# Substitutions in a minibinder against a dioxygenase beta subunit

The target was the aromatic-ring-hydroxylating dioxygenase subunit beta from Pseudomonadota.

Target sequence: MERIEAFLYTEAHLLDTQQLDAWLALFAPDGVYWVPIADTPSRTDSASIIYDDAIAREERVHHYLHLSFPAQTPRSRTLHQVSNIRIAGRDADELLVDSNQVIHEVRGGDVTQVGLGQTNALAAAVQFTLRPAGDDYRIVTKKILLLQRNMALGNLTFML

Starting minibinder sequence: SEEEDNAFHLQKAEENLDDIEAMLDAGDPEDLDDIEFYLRIVQKRLDVLRARGVYRDEVDELQARLEELERRFEEAVAAWEASQ

Predicted complex (target, then binder):
Amino acid sequence: MERIEAFLYTEAHLLDTQQLDAWLALFAPDGVYWVPIADTPSRTDSASIIYDDAIAREERVHHYLHLSFPAQTPRSRTLHQVSNIRIAGRDADELLVDSNQVIHEVRGGDVTQVGLGQTNALAAAVQFTLRPAGDDYRIVTKKILLLQRNMALGNLTFML
Amino acid sequence: SEEEDNAFHLQKAEENLDDIEAMLDAGDPEDLDDIEFYLRIVQKRLDVLRARGVYRDEVDELQARLEELERRFEEAVAAWEASQ
């Protein structure tokens, strides 16, 4: 349990400090980053807001880091609160880990926009499937079930 | 499904090549890092399809297109370096 909690806290820390290459390295080669529209056990049951394999994750990180120039578009700052961590199951050597997360975000942007400097919050049930890798883990699936998944969501301009 | 995944890789490879070509046509040196990145992404997508043995003719065509855009990229980098 302590190592699982430490892994989840490290993952959140890498996102909040924008160490996104290190965050990518937490994924297994066959790992997926998944934000479904519906509460479903399978991608094939419904569409997804995000469903990234390794190539798509790398592309998404590149867009976030390299296409958001400071002089043109300030990047969001985020803070992930991670709670209610529990082992929900085990399949062979893979662990299913549940958590609740609240992701706080402060956007920079056009000074004419309502909400410039506002803190936004997204609540989610975040489920990880973890594969042991030496003394650590690799992410096989990060599934993010947003509380707002059935509502009109703005652009997700940050990594969840 | 693997079939849907294969079709997605093929479609995205072609779209990425279109974007690379547009950036090279625009000639903005600030795009060079993005072009380099997407050249690598296209190669990775084509490598996946080749390893799976699907869309062989299409993969060969896109590989040839990628190689031409790589030559154009090398020329753009050389021109940028010469201007420094």
């Amino acid at each position: 349990m302590e190592r699982i909690e430490a892994f989840l806290y490290t993952e959140a820390h890498l996102l909040d400090t924008q160490q996104l290459d290190a965050w990518l390295a937490l994924f297994a080669p066959d790992g997926v980053y998944w934000v479904p529209i519906a509460d479903t056990p399978s991608r094939t049951d419904s569409a997804s807001i995000i469903y990234d394999d390794a190539i798509a994750r790398e592309e998404r990180v590149h867009h976030y880091l390299h296409l958001s120039f400071p002089a043109q578009t300030p990047r969001s700052r985020t803070l992930h609160q991670v709670s209610n961590i529990r082992i929900a199951g085990r399949d062979a050597d893979e662990l299913l880990v549940d958590s609740n997360q609240v992701i706080h975000e402060v956007r920079g942007g056009d000074v004419t926009q309502v909400g410039l400097g506002q803190t936004n919050a997204l609540a989610a049930a975040v489920q990880f499937t973890l594969r042991p890798a030496g003394d650590d883990y690799r992410i096989v699936t990060k599934k993010i079930l947003l509380l707002q998944r059935n509502m009109a969501l703005g652009n997700l301009t940050f990594m969840l | 499904s693997e079939e849907e995944d294969n079709a997605f890789h093929l479609q995205k490879a072609e779209e990425n090549l279109d974007d690379i070509e547009a950036m090279l046509d625009a000639g903005d040196p600030e795009d060079l890092d993005d072009i380099e990145f997407y050249l690598r992404i296209v190669q990775k997508r084509l490598d996946v399809l080749r390893a799976r043995g699907v869309y062989r003719d299409e993969v060969d065509e896109l590989q040839a297109r990628l190689e031409e855009l790589e030559r154009r990229f090398e020329e753009a980098v050389a021109a940028w370096e010469a201007s420094q």

All structures and binding outcomes described here were computational predictions, not measurements.

## The second helix and the target's I55–H63 stretch

With F37L and R45L, the binder was predicted to hold the target far less firmly than the starting design did. On the binder's second helix, F37 had rested against target E58, E59 and H62, while R45 had lain along target I55 and formed a salt bridge with E59. Leucine offers neither a broad ring nor a positive charge, so either loss may have mattered, but the variant could not be placed reliably on the target. The starting design remained the running best.

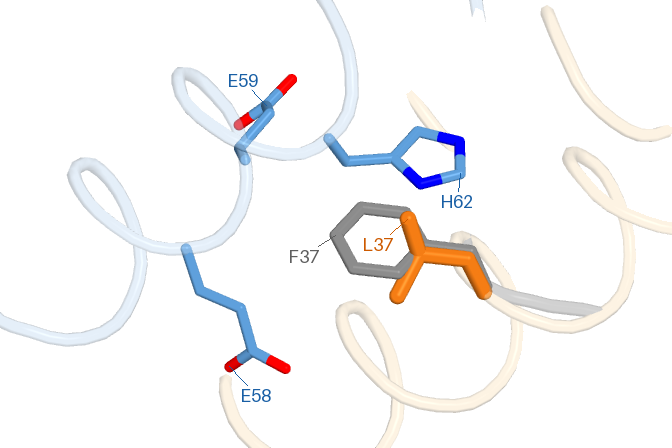
F37L is overlaid on the earlier pose near target E58, E59 and H62, with the old side chain gray, the new one orange and target residues blue. The close-ups each come from a single predicted structure, whose polar contacts are dashed; only those that persist from model to model count as bonds in the text.

With K44E and V48A, the binder was expected to bind less tightly. Binder K44 had leaned on target I55 and paired with E58, whereas the new glutamate set a negative charge beside that same acid, a likely source of repulsion. V48A removed a faint contact with target I55. Binder D5 traded its proximity to target D53 for a salt bridge with target R43, apparently without making up the difference.

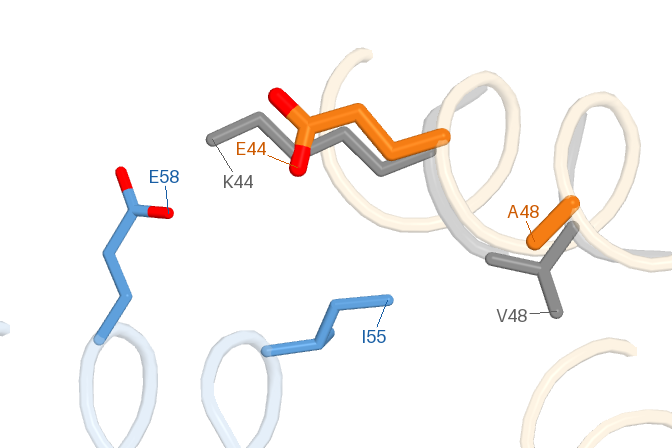
K44E and V48A are shown with target I55 and E58.

Relative to the running best, K12Q, D34G and Y38F made the predicted interaction weaker. Binder position 12, on the first helix, only grazed target E59 before and after. D34G removed a hydrogen bond to target H62. Y38F gave up a hydrogen bond to target H63 and close contact with E59 and H63, leaving the ring merely brushing E59 and H62. These losses plausibly explained the decline, although their shares could not be separated.

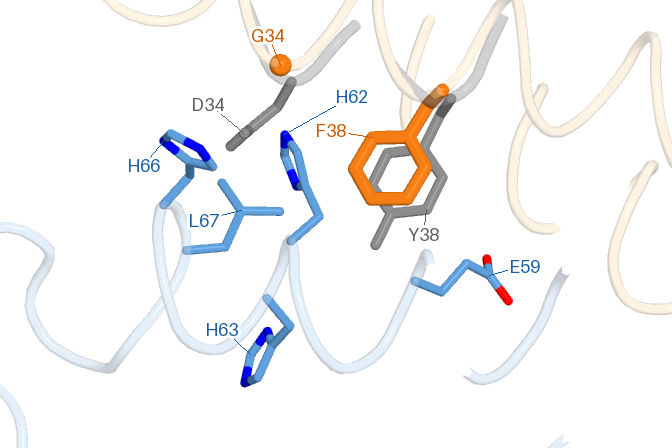
Y38F and D34G are shown with target E59, H62, H63, H66 and L67.

The variant carrying I41N and R45M was modelled as holding the target much less firmly. Binder I41 had sat against target I55 and E58, one helical turn from binder R45. No dependable complex emerged, but a polar asparagine probably suited that site poorly, and methionine could not reproduce the arginine's salt bridge with target E59.

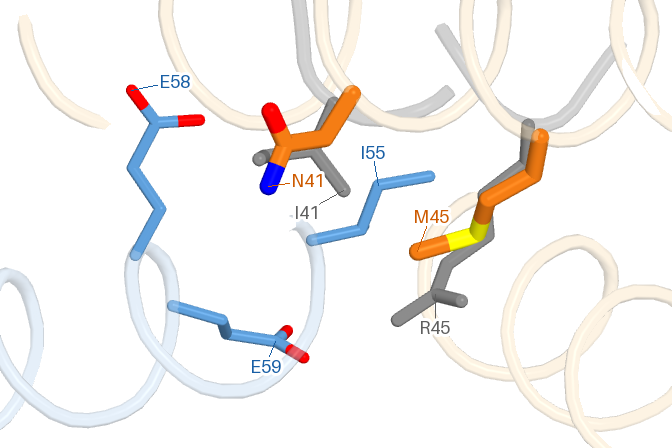
I41N and R45M are shown with target I55, E58 and E59.

With D34H, Y38D and K44F, the binder was expected to bind far less tightly, and its position on the target became uncertain. The replaced residues had supplied the hydrogen bonds to target H62 and H63 and the salt bridge to target E58. Adding an acid while removing a lysine may also have been unfavorable opposite the target's glutamates.

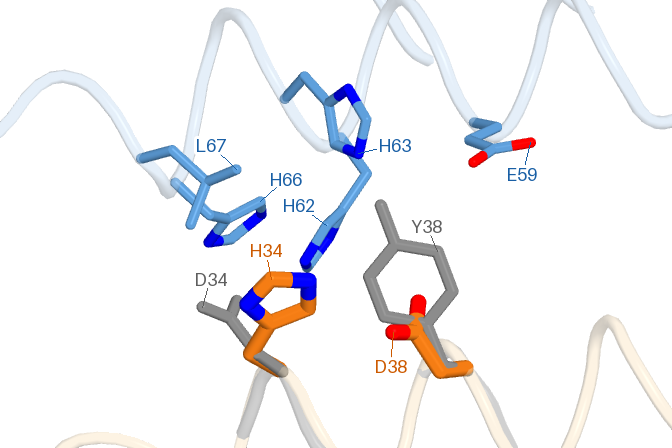
D34H and Y38D are overlaid on the earlier pose, with target E59, H62, H63, H66 and L67.

## The periphery and the surroundings of target E59

E30A and D47N made the computed interaction neither appreciably stronger nor weaker. Neither position on the binder's second helix touched the target consistently, before or after, although binder Y38 gained contact with target H62. Removing acids away from the interface seemed to achieve little, and the starting design was retained.

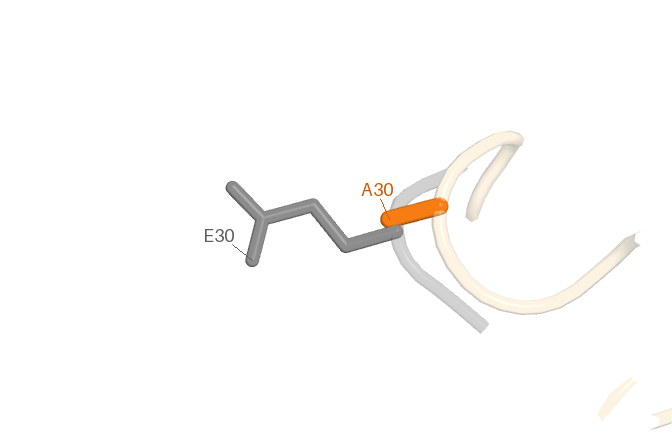
E30A is shown, with no target residue near enough to draw.

With N16H and I41M, the binder was predicted to hold the target far more firmly. On the binder's first helix, N16 had scarcely reached target E59, whereas histidine lay against it and formed a hydrogen bond. On the second helix, isoleucine had contacted target I55 and E58, and the longer, more flexible methionine contacted E58 and E59. Binder Y38 also shifted from target E59 to H62.

Both new side chains thus converged on target E59, suggesting that closer enclosure of this glutamate was favorable, though neither was tested alone. This variant became the running best.

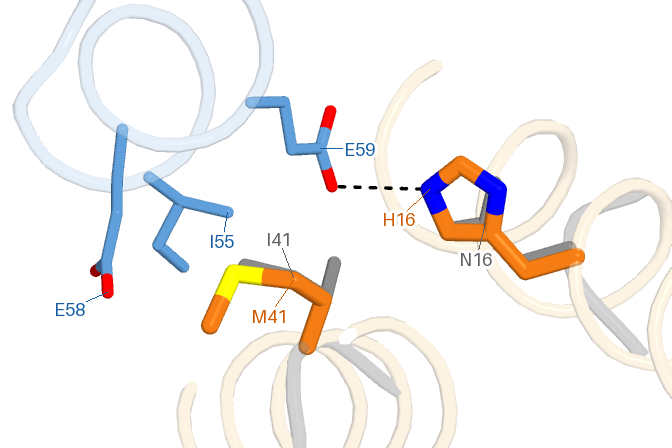
I41M and N16H are shown with target I55, E58 and E59.

With L69Y and E70R added, the binder was expected to bind about as tightly as before. Both positions lay on its third helix and made no lasting contact with the target in either form, which probably explained the lack of effect. The variant was not carried forward.

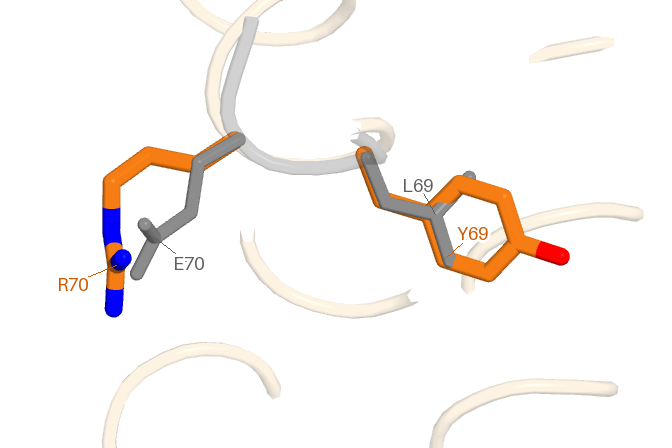
L69Y and E70R are shown, with no target residue near enough to draw.

## The second helix opposite target E58, H62 and H66

Relative to the running best, D34L, M41Y and K44F made the predicted interaction much weaker. Binder D34 had by then been hydrogen-bonded to target H62 and H66, M41 had covered target E58 and E59, and K44 had paired with target E58. Leucine and phenylalanine could not preserve the polar interactions, and tyrosine may have been too bulky for the methionine's place. No reliable bound structure was available to confirm this.

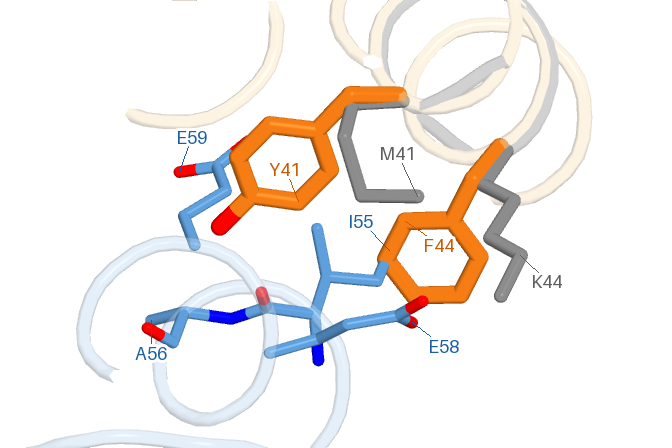
M41Y and K44F are overlaid on the earlier pose, with target I55, A56, E58 and E59.

With M41Y and K44R, the modelled binder held the target far less firmly, again without a trustworthy placement. Because arginine preserved the positive charge that had faced target E58, suspicion fell more on the rigid ring at binder position 41. Arginine is nevertheless larger than lysine and could also have contributed.

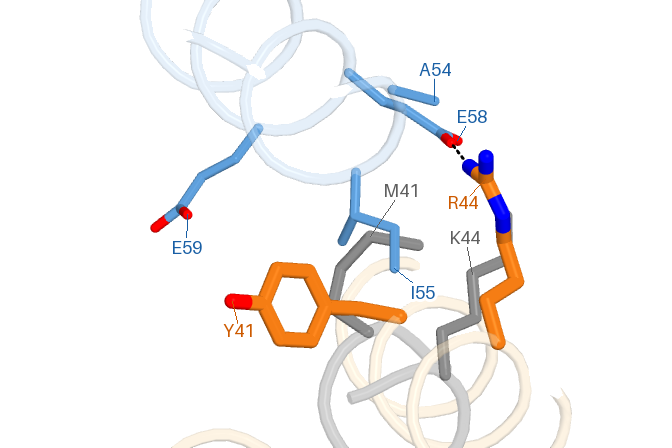
M41Y and K44R are shown with target A54, I55, E58 and E59.

The variant with D34E, F37R and R45L was expected to bind much less tightly. It lengthened the acid facing target H62 and H66, replaced the ring that had spanned target E58, E59 and H62, and removed the charge paired with target E59. Its new contacts could not be established, but an arginine at binder position 37 evidently did not offset the combined disruption.

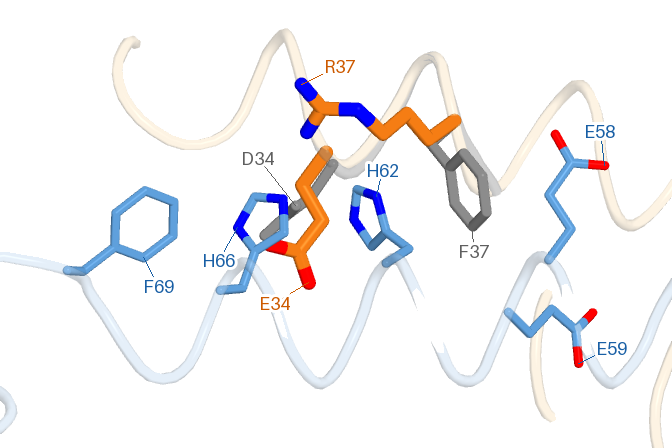
F37R and D34E are overlaid on the earlier pose, with target E58, E59, H62, H66 and F69.

D34E, F37Y and R45E made the computed interaction far weaker than that of the running best. Binder position 37 stayed aromatic, but R45E reversed the charge opposite target E59. Repulsion was a reasonable explanation, although without a well-defined complex the added hydroxyl and the longer acid at binder position 34 could not be excluded.

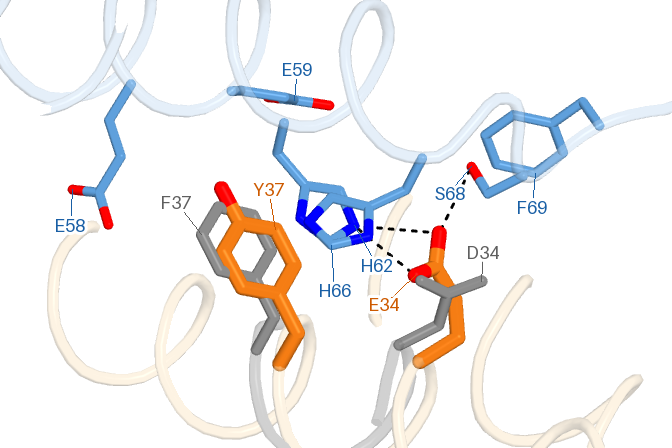
F37Y and D34E are shown with target E58, E59, H62, H66, S68 and F69.

With Q11N and D34N, the binder was predicted to hold the target about as firmly. Binder position 11 made no persistent contact in either form. Asparagine at binder position 34 kept the hydrogen bond to target H62 and lost the one to H66, suggesting that neither the latter bond nor the negative charge was essential. The running best was unchanged.

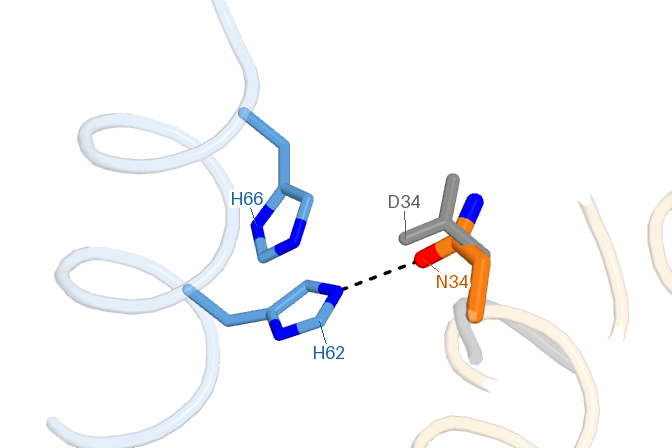
D34N is shown with target H62 and H66.

## Binder positions facing target D53 and H62

With H9K, Q11N and E70R, the binder was expected to bind more tightly. On its first helix, H9 had only skimmed target D53 and I55, whereas the longer, positively charged lysine formed a salt bridge with D53. Q11N and E70R made no steady contacts, and each had appeared in an earlier variant with little effect. The salt bridge was therefore the likeliest cause, although H9K was never isolated. All three substitutions entered the running best.

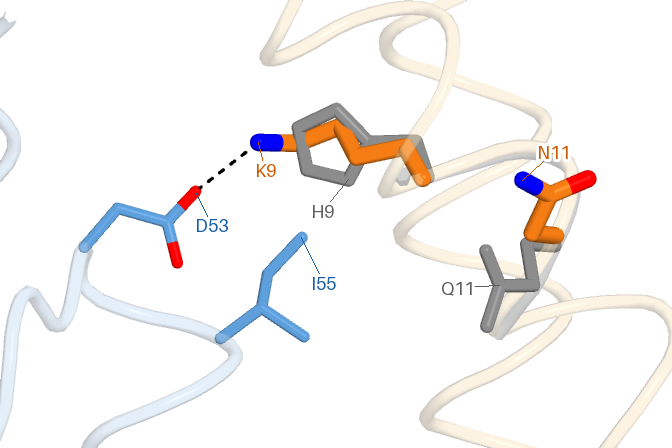
H9K and Q11N are shown with target D53 and I55.

Relative to that design, K9P and F37I made the predicted interaction far weaker. Proline abolished the salt bridge with target D53 and, lacking a backbone amide hydrogen, may have distorted the binder's first helix. The binder settled in a different orientation, with its I37 against target H63 rather than E58, E59 and H62. Neither substitution was kept.

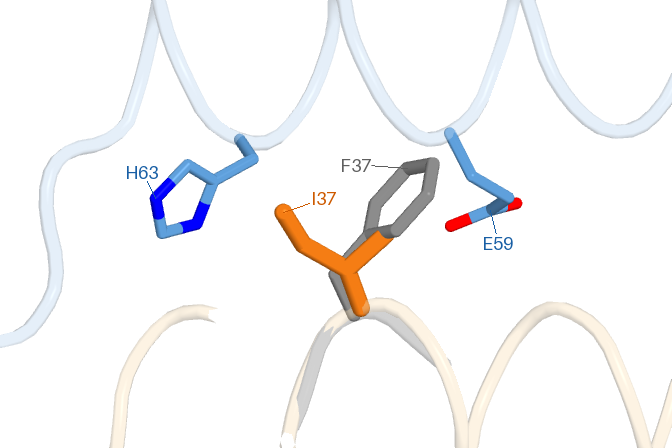
F37I is shown with target E59 and H63, with the earlier binder overlaid on the new pose.

## What the target favored in a binder

The best design overall carried H9K, Q11N, N16H, I41M and E70R. It was predicted to bind far more strongly than the starting design, through a confidently modelled interface.

Final sequence: SEEEDNAFKLNKAEEHLDDIEAMLDAGDPEDLDDIEFYLRMVQKRLDVLRARGVYRDEVDELQARLEELRRRFEEAVAAWEASQ

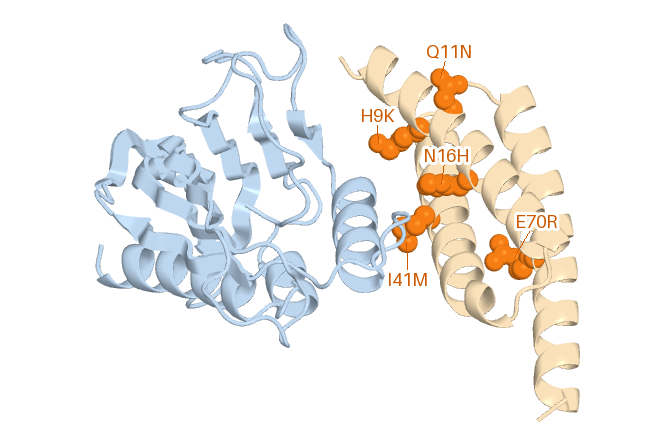
The whole final complex is shown with the target pale blue, the binder pale orange and the side chains that differ from the start as orange spheres.

The predictions favored positive side chains opposite the target's acids. In the final design, binder K9 paired with target D53, binder R40 and K44 with target E58, and binder R45 with target E59. The long side chains of K44 and R45 also lay against target I55. Among these charges, the favored arrangement had a flexible methionine at binder position 41, a hydrogen-bonding histidine at 16 facing target E59, and phenylalanine at 37 across target E58, E59 and H62. Target H62 was further met by binder Y38 and by a short polar residue at position 34, where aspartate and asparagine appeared comparable.

The predictions disfavored variants with acids at binder positions 38, 44 or 45, uncharged residues at 44 or 45, asparagine or tyrosine at 41, proline at 9, or any tested replacement of F37. Because substitutions always came in groups, these were warnings about combinations rather than verdicts on single residues. Changes confined to positions away from the target made little difference, and the predicted gains came from adding contacts with target E59 and D53 while preserving the second helix's salt bridges and aromatic residues.